The site on TadD, a Flp pilus assembly protein from Hyphomicrobiales, posed a problem of mixed chemistry. Its helices and loops set small or nonpolar residues beside long polar side chains, so a binder had to cover hydrocarbon without stranding charges or hydrogen-bonding groups away from water. All structures and binding effects described here were predicted by computation, not measured.

Target sequence: MRERISHALGRDADEKALRDALKQRPDNVDAAIPLARGLLMRESPDEALEVLDNILLAAPGDVRALNAKGVVLDHEGRHHEAQTLYRQALATDPENPMLSNNLKLSLALEGKRQNGNPDPQLQADGRHAPYR

Starting nanobody: QVQLQESGGGLVQPGGSLRLSCAASGRLTGIESTSWFRQAPGKEREFVAVAFVIGDSTFYADSVQGRFTVSRDDAKNTVYLQMNSLKPEDTAVYYCAILDDDPDGGVSVYWGQGTQVTVSA

Predicted structure:
Amino acid sequence: MRERISHALGRDADEKALRDALKQRPDNVDAAIPLARGLLMRESPDEALEVLDNILLAAPGDVRALNAKGVVLDHEGRHHEAQTLYRQALATDPENPMLSNNLKLSLALEGKRQNGNPDPQLQADGRHAPYR
Amino acid sequence: QVQLQESGGGLVQPGGSLRLSCAASGRLTGIESTSWFRQAPGKEREFVAVAFVIGDSTFYADSVQGRFTVSRDDAKNTVYLQMNSLKPEDTAVYYCAILDDDPDGGVSVYWGQGTQVTVSA
Repeated sequence: MRERISHALGRDADEKALRDALKQRPDNVDAAIPLARGLLMRESPDEALEVLDNILLAAPGDVRALNAKGVVLDHEGRHHEAQTLYRQALATDPENPMLSNNLKLSLALEGKRQNGNPDPQLQADGRHAPYR
Repeated sequence: QVQLQESGGGLVQPGGSLRLSCAASGRLTGIESTSWFRQAPGKEREFVAVAFVIGDSTFYADSVQGRFTVSRDDAKNTVYLQMNSLKPEDTAVYYCAILDDDPDGGVSVYWGQGTQVTVSA
């Protein structure tokens, strides 16, 4: 069993601080990224996307927000949408190897789904984070 | 094959304006975005502005927000950077870049040769 009680309490306090920082400055990418990551790890991808979408309304070309949203979308199997965001981030930072690698990974993940691989339930491991 | 040529740079006094142009020639598959970057002497190249084709949105570096405007003329395959309220710290070589879709889903980046902008009293 994970350390849910202790982690949840600490996670809630960190989350409140991050949400407060976003209320103070809605374009605060430094707060939005760790908040979205925490939401994805708690299996709340729709809320993670909402946080990132609010950043992108204020800063449509922000590389970190675009990349983070792409990662959330890839975790959810929405690979084509993720690829669009990685390409947009590359427009701002065209020599960034992380973005190029994420685009290549997303293309490979989409190819595995399309090539008739049975649709395994990857809900716990649909995240890009290692879990084995 | 794909070539980008910037023009419109020059010497201008603080508070002045310049308009840069970037004309593309050659075969492009599907332009995702056009961007402007700059490199001042002794510094790394930095992002200035981007115009995205899908969504017709723009994004600017904090240092130029409100002073620079990027726009496109698709009929001429040309992108523009209107620079107003120029400051000495805007002095740099300005480069345009195009992100073009590859047929396999990847992207190719094309860079221009650069145009000098100098802002000095």

Residues are numbered sequentially along each chain, not by an antibody scheme. Initially, the binder's CDR3 loop lay against the target's helical residues R87, L90, A91 and L103, while CDR2 reached A59, G61 and Q88. CDR1 met target R87 and A91, and three aromatic framework residues covered target T92 and P94. Each variant was made from, and compared with, the best design so far, called the template.

## Variant 1: L99V and V107N

Both mutations fell in CDR3, where L99 had rested on target R87, L90 and A91, and V107 on target R87 and L103. Put simply, the pair made the predicted binding far weaker. No reliable binding geometry emerged. Shortening one nonpolar side chain and making another polar probably undermined the packing, though their effects could not be separated.

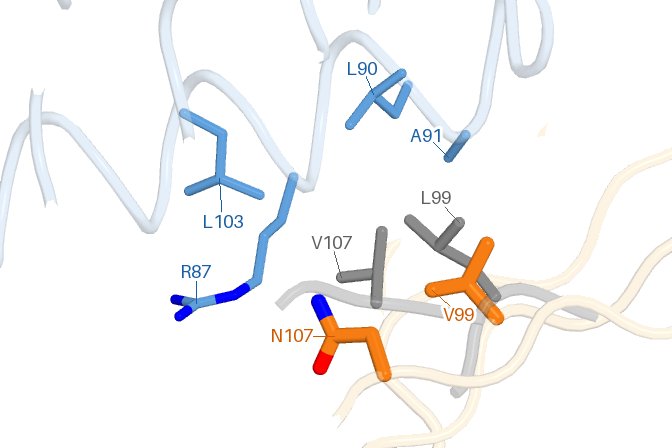
L99V and V107N overlaid on the template's pose near target R87, L90, A91 and L103, with old side chains gray, new ones orange and target residues blue. Each close-up shows one of several predicted models, with close polar atoms joined by dashes; some don't hold up in repeat predictions, and the text doesn't count them.

## Variant 2: F52L and D104I

F52 in CDR2 had lain against target G61 and Q88, while D104 in CDR3 only grazed target L107. All told, this variant was predicted to bind much more weakly. Its placement was uncertain. Losing the flat ring, losing the charge, or both could have been responsible.

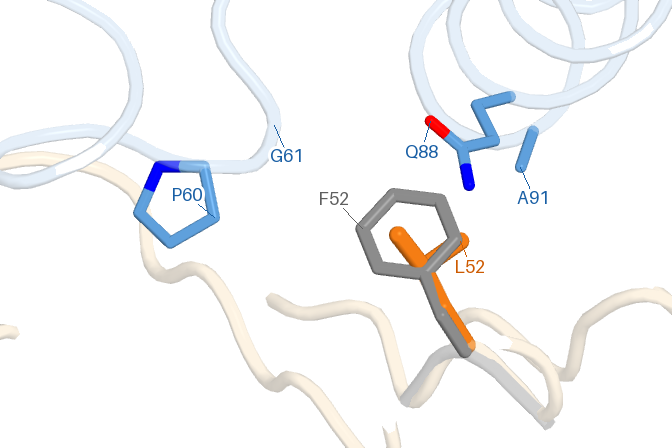
F52L overlaid on the template's pose near target P60, G61, Q88 and A91.

## Variant 3: S35T and G105V

S35 in CDR1 had hydrogen-bonded to the backbone of target A91, and the backbone of G105 in CDR3 to target R87. The pair appeared to hurt modelled binding badly, leaving no dependable pose. Both replacements branch at the beta carbon, and either might have crowded a hydrogen bond.

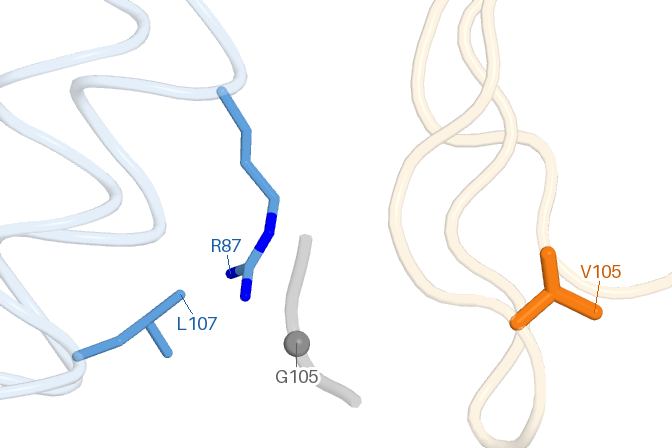
G105V overlaid on the template's pose near target R87 and L107.

## Variant 4: L99A

This mutation trimmed the CDR3 leucine that touched target R87, L90 and A91 to a methyl group. In short, L99A greatly loosened the predicted hold. The complex could not be modelled with confidence. Alanine was presumably too short to cover this part of the helix.

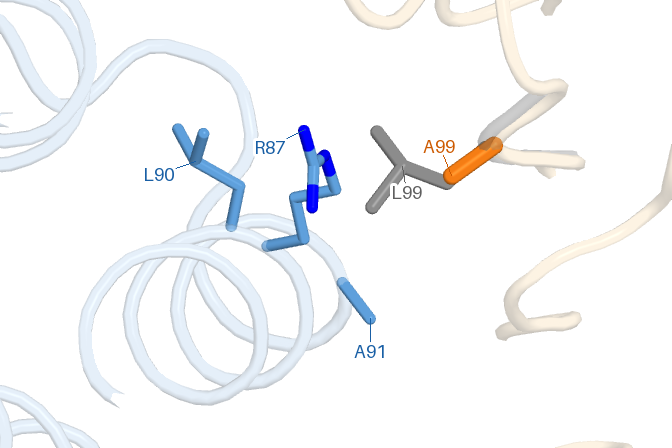
L99A overlaid on the template's pose near target R87, L90 and A91.

## Variant 5: V109T

V109 in CDR3 had packed against target P94. Overall, the V109T variant was computed to bind more weakly, and its pose was doubtful. Threonine has nearly the shape of valine but trades a methyl for a hydroxyl, which suggested that the proline ring was better met by hydrocarbon.

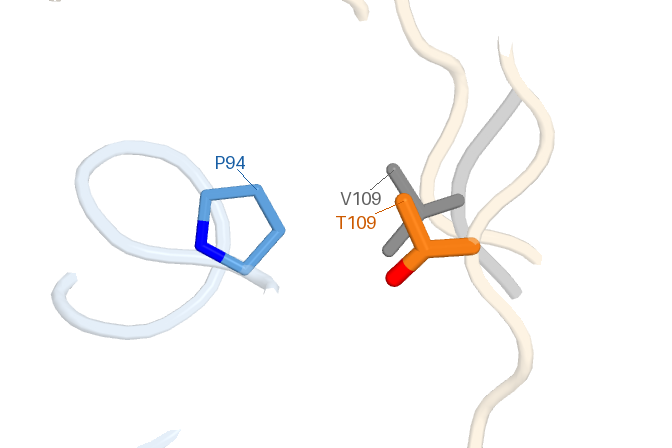
V109T beside target P94.

## Variant 6: V107F

An aromatic ring replaced the CDR3 valine that contacted target R87 and L103. The model indicated that V107F harmed binding severely. No trustworthy arrangement was found. Phenylalanine is also nonpolar, so its bulk was the likelier difficulty.

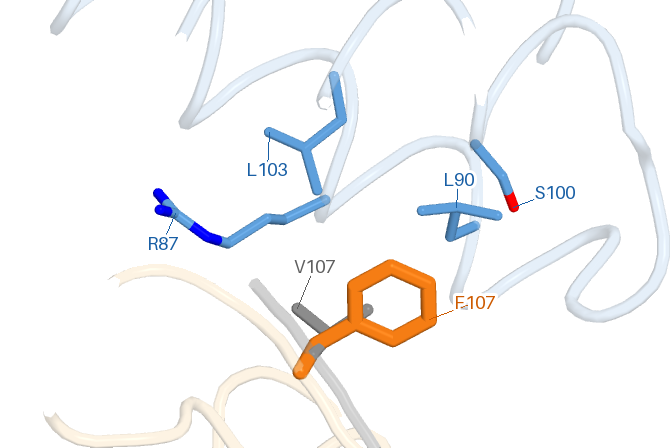
V107F overlaid on the template's pose near target R87, L90, S100 and L103.

## Variant 7: V107M

The same valine, against target R87 and L103, became a flexible methionine. Put simply, V107M left the binder with a far weaker predicted grip. Its position again remained unresolved. Together with the earlier substitutions, this suggested a preference for a compact, branched, nonpolar side chain.

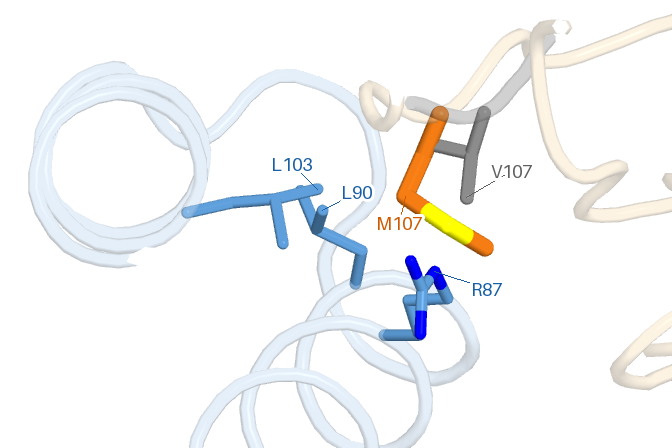
V107M overlaid on the template's pose near target R87, L90 and L103.

## Variant 8: F59V and L99M

F59 in CDR2 had covered target A59 and G61, and L99 had covered target R87, L90 and A91. All told, the variant was expected to bind much less strongly. It had no convincing pose. Valine offered less surface than the ring and methionine lacked leucine's branching, so either could have spoiled the fit.

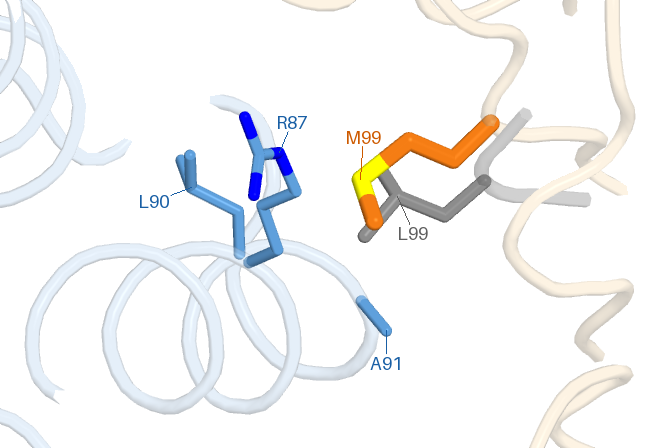
L99M beside target R87, L90 and A91.

## Variant 9: G106L

G106 in CDR3 had made only glancing contact with target R87, L103 and L107. The mutation appeared to help predicted binding, and this variant became the template. The new leucine packed against target L103, K104 and L107, while binder V107 gave up its contact with target L103. Two leucines and the hydrocarbon stem of a lysine form a nonpolar patch, and covering it probably supplied the gain.

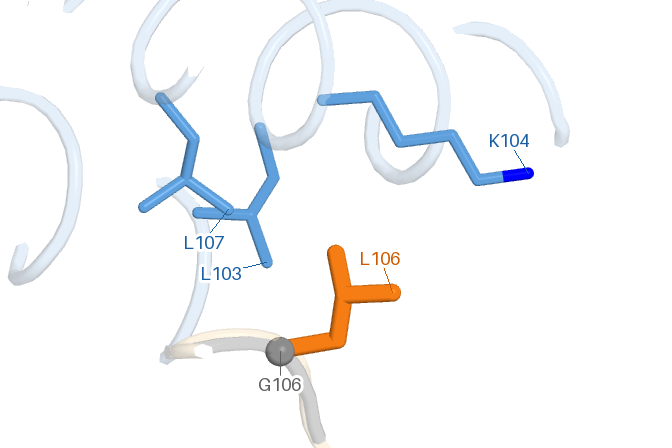
G106L beside target L103, K104 and L107.

## Variant 10: E32I

E32 in CDR1 had packed against target R87. In short, E32I weakened predicted binding. Isoleucine still touched the arginine, and binder F52 gained a contact with target A91, so the packing did not explain the decline. Removing a negative charge near R87 may have carried a cost in this template.

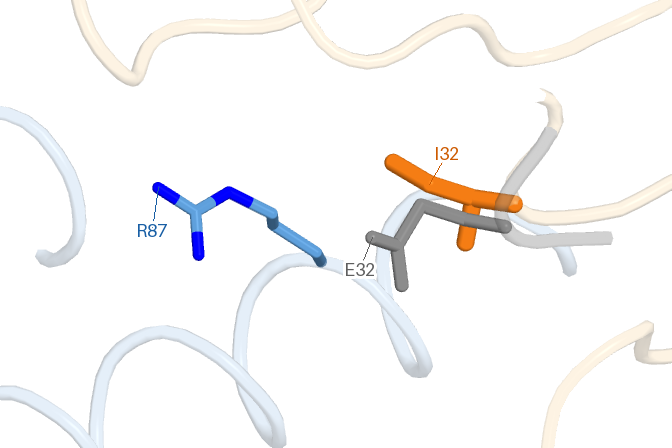
E32I beside target R87.

## Variant 11: F52L

The CDR2 ring lying on target G61 and Q88 was now replaced on its own. Overall, the F52L variant bound more weakly in the model, with no well-defined pose. Glycine leaves the backbone exposed, and a broad, flat ring plausibly covered it better than leucine could.

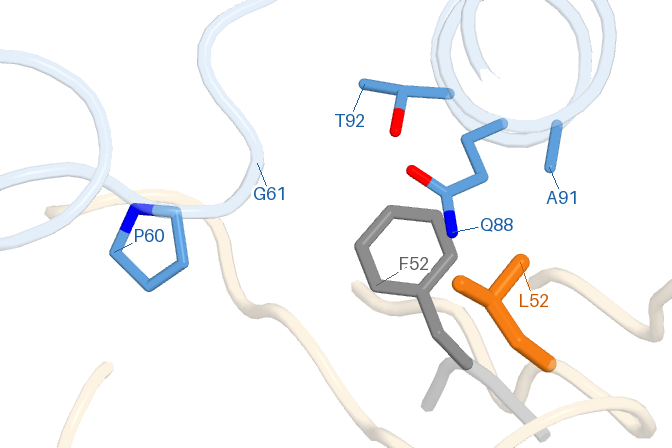
F52L beside target P60, G61, Q88, A91 and T92.

## Variant 12: F59Y and G105A

In this template, binder F59 spanned target A59, P60, G61 and D62, and the G105 backbone still hydrogen-bonded to target R87. The two mutations seemed to hurt computed binding. The geometry was uncertain, and neither the added hydroxyl nor the added methyl could be singled out. As with valine earlier, a side chain at 105 may have disfavored a loop shape open to glycine.

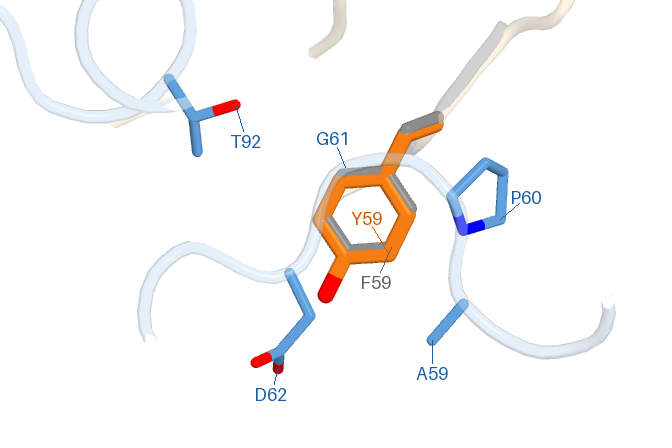
F59Y beside target A59, P60, G61, D62 and T92.

## Variant 13: F52L and L106D

Binder F52 had contacted target G61 and Q88, and binder L106 had contacted target L103, K104 and L107. Put simply, the pair cut predicted binding sharply. No credible pose remained. The loss exceeded that of F52L alone, suggesting that aspartate suited the leucine patch poorly despite the nearby lysine.

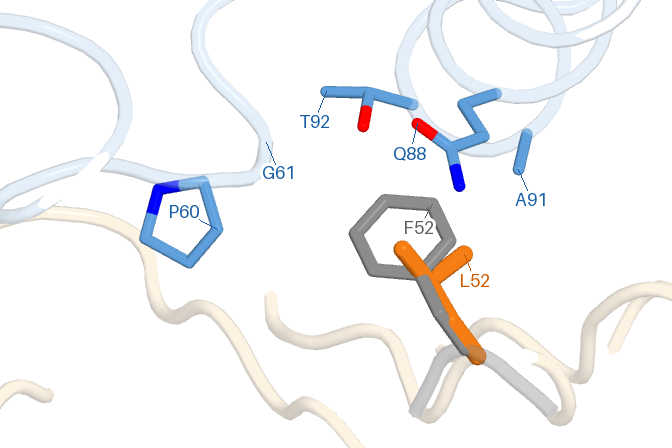
F52L overlaid on the template's pose near target P60, G61, Q88, A91 and T92.

## Variant 14: S33A

S33 in CDR1 had only brushed target A91. All told, the S33A variant was predicted to bind more strongly, and it became the template, retaining G106L. Alanine made similarly faint contact, so the interface offered no clear explanation. Removing the hydroxyl may have eased burial or settled the loop.

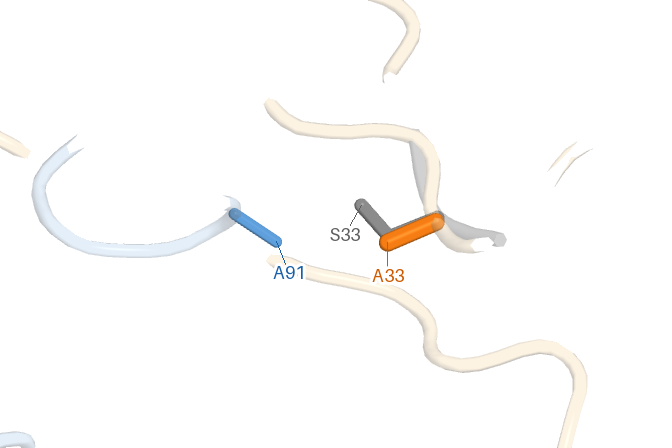
S33A beside target A91.

## Variant 15: D104Y

Binder D104 in CDR3 had scarcely reached target L107. The substitution appeared detrimental to modelled binding. Tyrosine made no firmer contact there, and binder S57 lost a contact that it had made with target P60. The ring may have shifted the binder without finding a surface of its own.

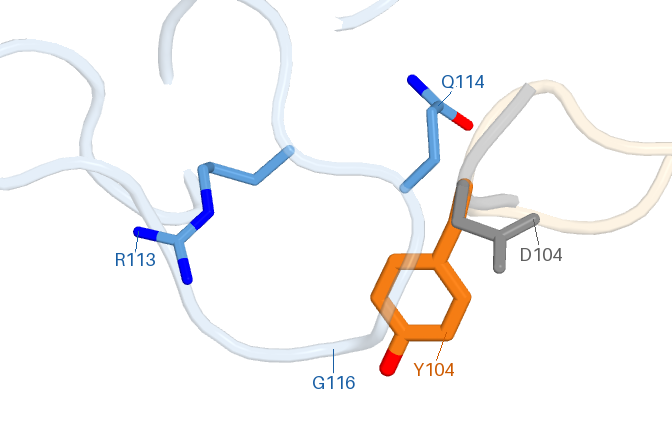
D104Y near target R113, Q114 and G116, with the template overlaid on the variant's pose.

## Variant 16: F52H and S57Y

Both sites lay in CDR2, with F52 on target G61 and Q88, and S57 on target P60. In short, the mutations made the expected binding much weaker. Histidine kept only the Q88 contact, tyrosine found no lasting partner, and binder F59 lost target A59. CDR2 seemed to fit the target loop less closely, although either mutation could have caused this.

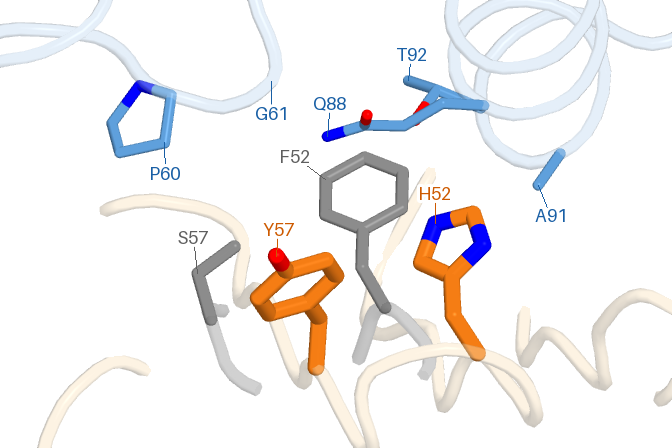
F52H and S57Y beside target P60, G61, Q88, A91 and T92.

## Variant 17: E32I and D101N

E32 in CDR1 still packed on target R87. D101 in CDR3, originally salt-bridged to that arginine, by now hardly touched it. Overall, this variant was computed to bind more strongly, and both mutations entered the template. I32 packed on R87, N101 remained marginal, and binder V107 gained a contact with target L90.

Removing two acids may have lowered the cost of shedding water. Yet E32I alone had been unfavorable before S33A was present, and D101N was never tried alone, so the gain could be assigned only to the pair in this background.

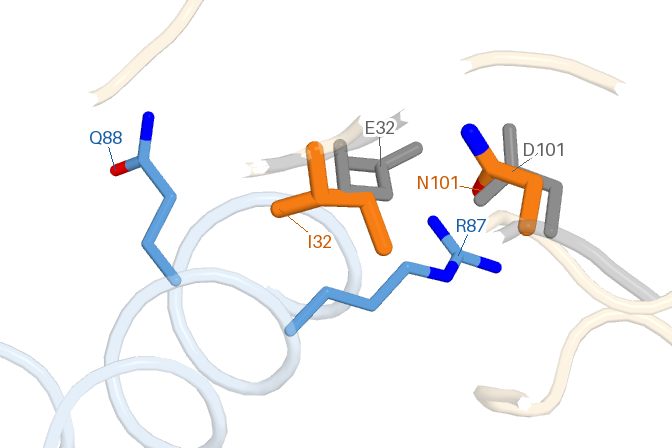
E32I and D101N beside target R87 and Q88.

## Variant 18: L106I

An isomer replaced the CDR3 leucine that packed on target L103, K104 and L107. The prediction was that L106I hurt binding greatly. Isoleucine only skimmed all three residues. Its branch lies closer to the backbone, which probably kept its bulk from the patch or strained the loop.

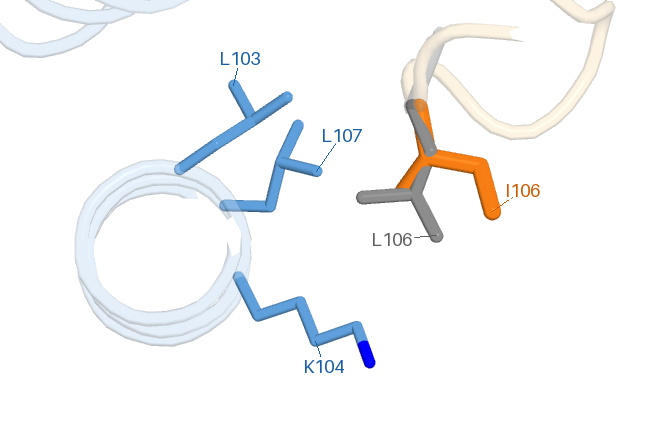
L106I beside target L103, K104 and L107.

## What the site favored

The best design was variant 17, carrying E32I, S33A, D101N and G106L. It had a confidently modelled interface and was predicted to bind far better than the starting nanobody.

Final sequence: QVQLQESGGGLVQPGGSLRLSCAASGRLTGIIATSWFRQAPGKEREFVAVAFVIGDSTFYADSVQGRFTVSRDDAKNTVYLQMNSLKPEDTAVYYCAILDNDPDGLVSVYWGQGTQVTVSA

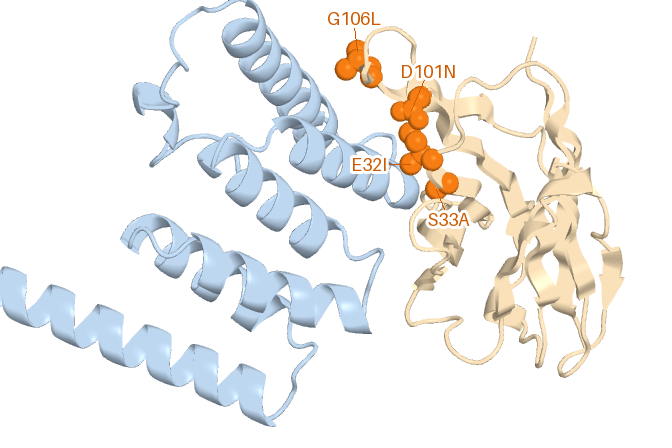
The final complex, with the target pale blue, the binder pale orange and the side chains that differ from the start as orange spheres.

The predictions favored closely fitted nonpolar side chains in CDR3: leucine at 99 against target L90 and A91, leucine at 106 against target L103, K104 and L107, valine at 107 against target R87 and L90, and valine at 109 against target P94. In CDR2 they favored phenylalanine at 52 over target G61 and Q88 and, on the less direct evidence of paired mutations, at 59 over the target loop from A59 to D62.

The favored design also kept hydrogen bonds from binder S35 to the target A91 backbone and from the binder G105 backbone to target R87. Its framework residues F37, F47 and W111, never varied, covered target T92 and P94. Alanine was preferred to serine at binder position 33, while I32 and N101 were favored as a pair, with no salt bridge to target R87 required.

The models argued against shrinking binder L99 or F52, enlarging V107, placing tyrosine at 104, or making 106 or 109 polar. Hydrophobicity alone was not enough, since even exchanging leucine for isoleucine at 106 carried a large predicted cost.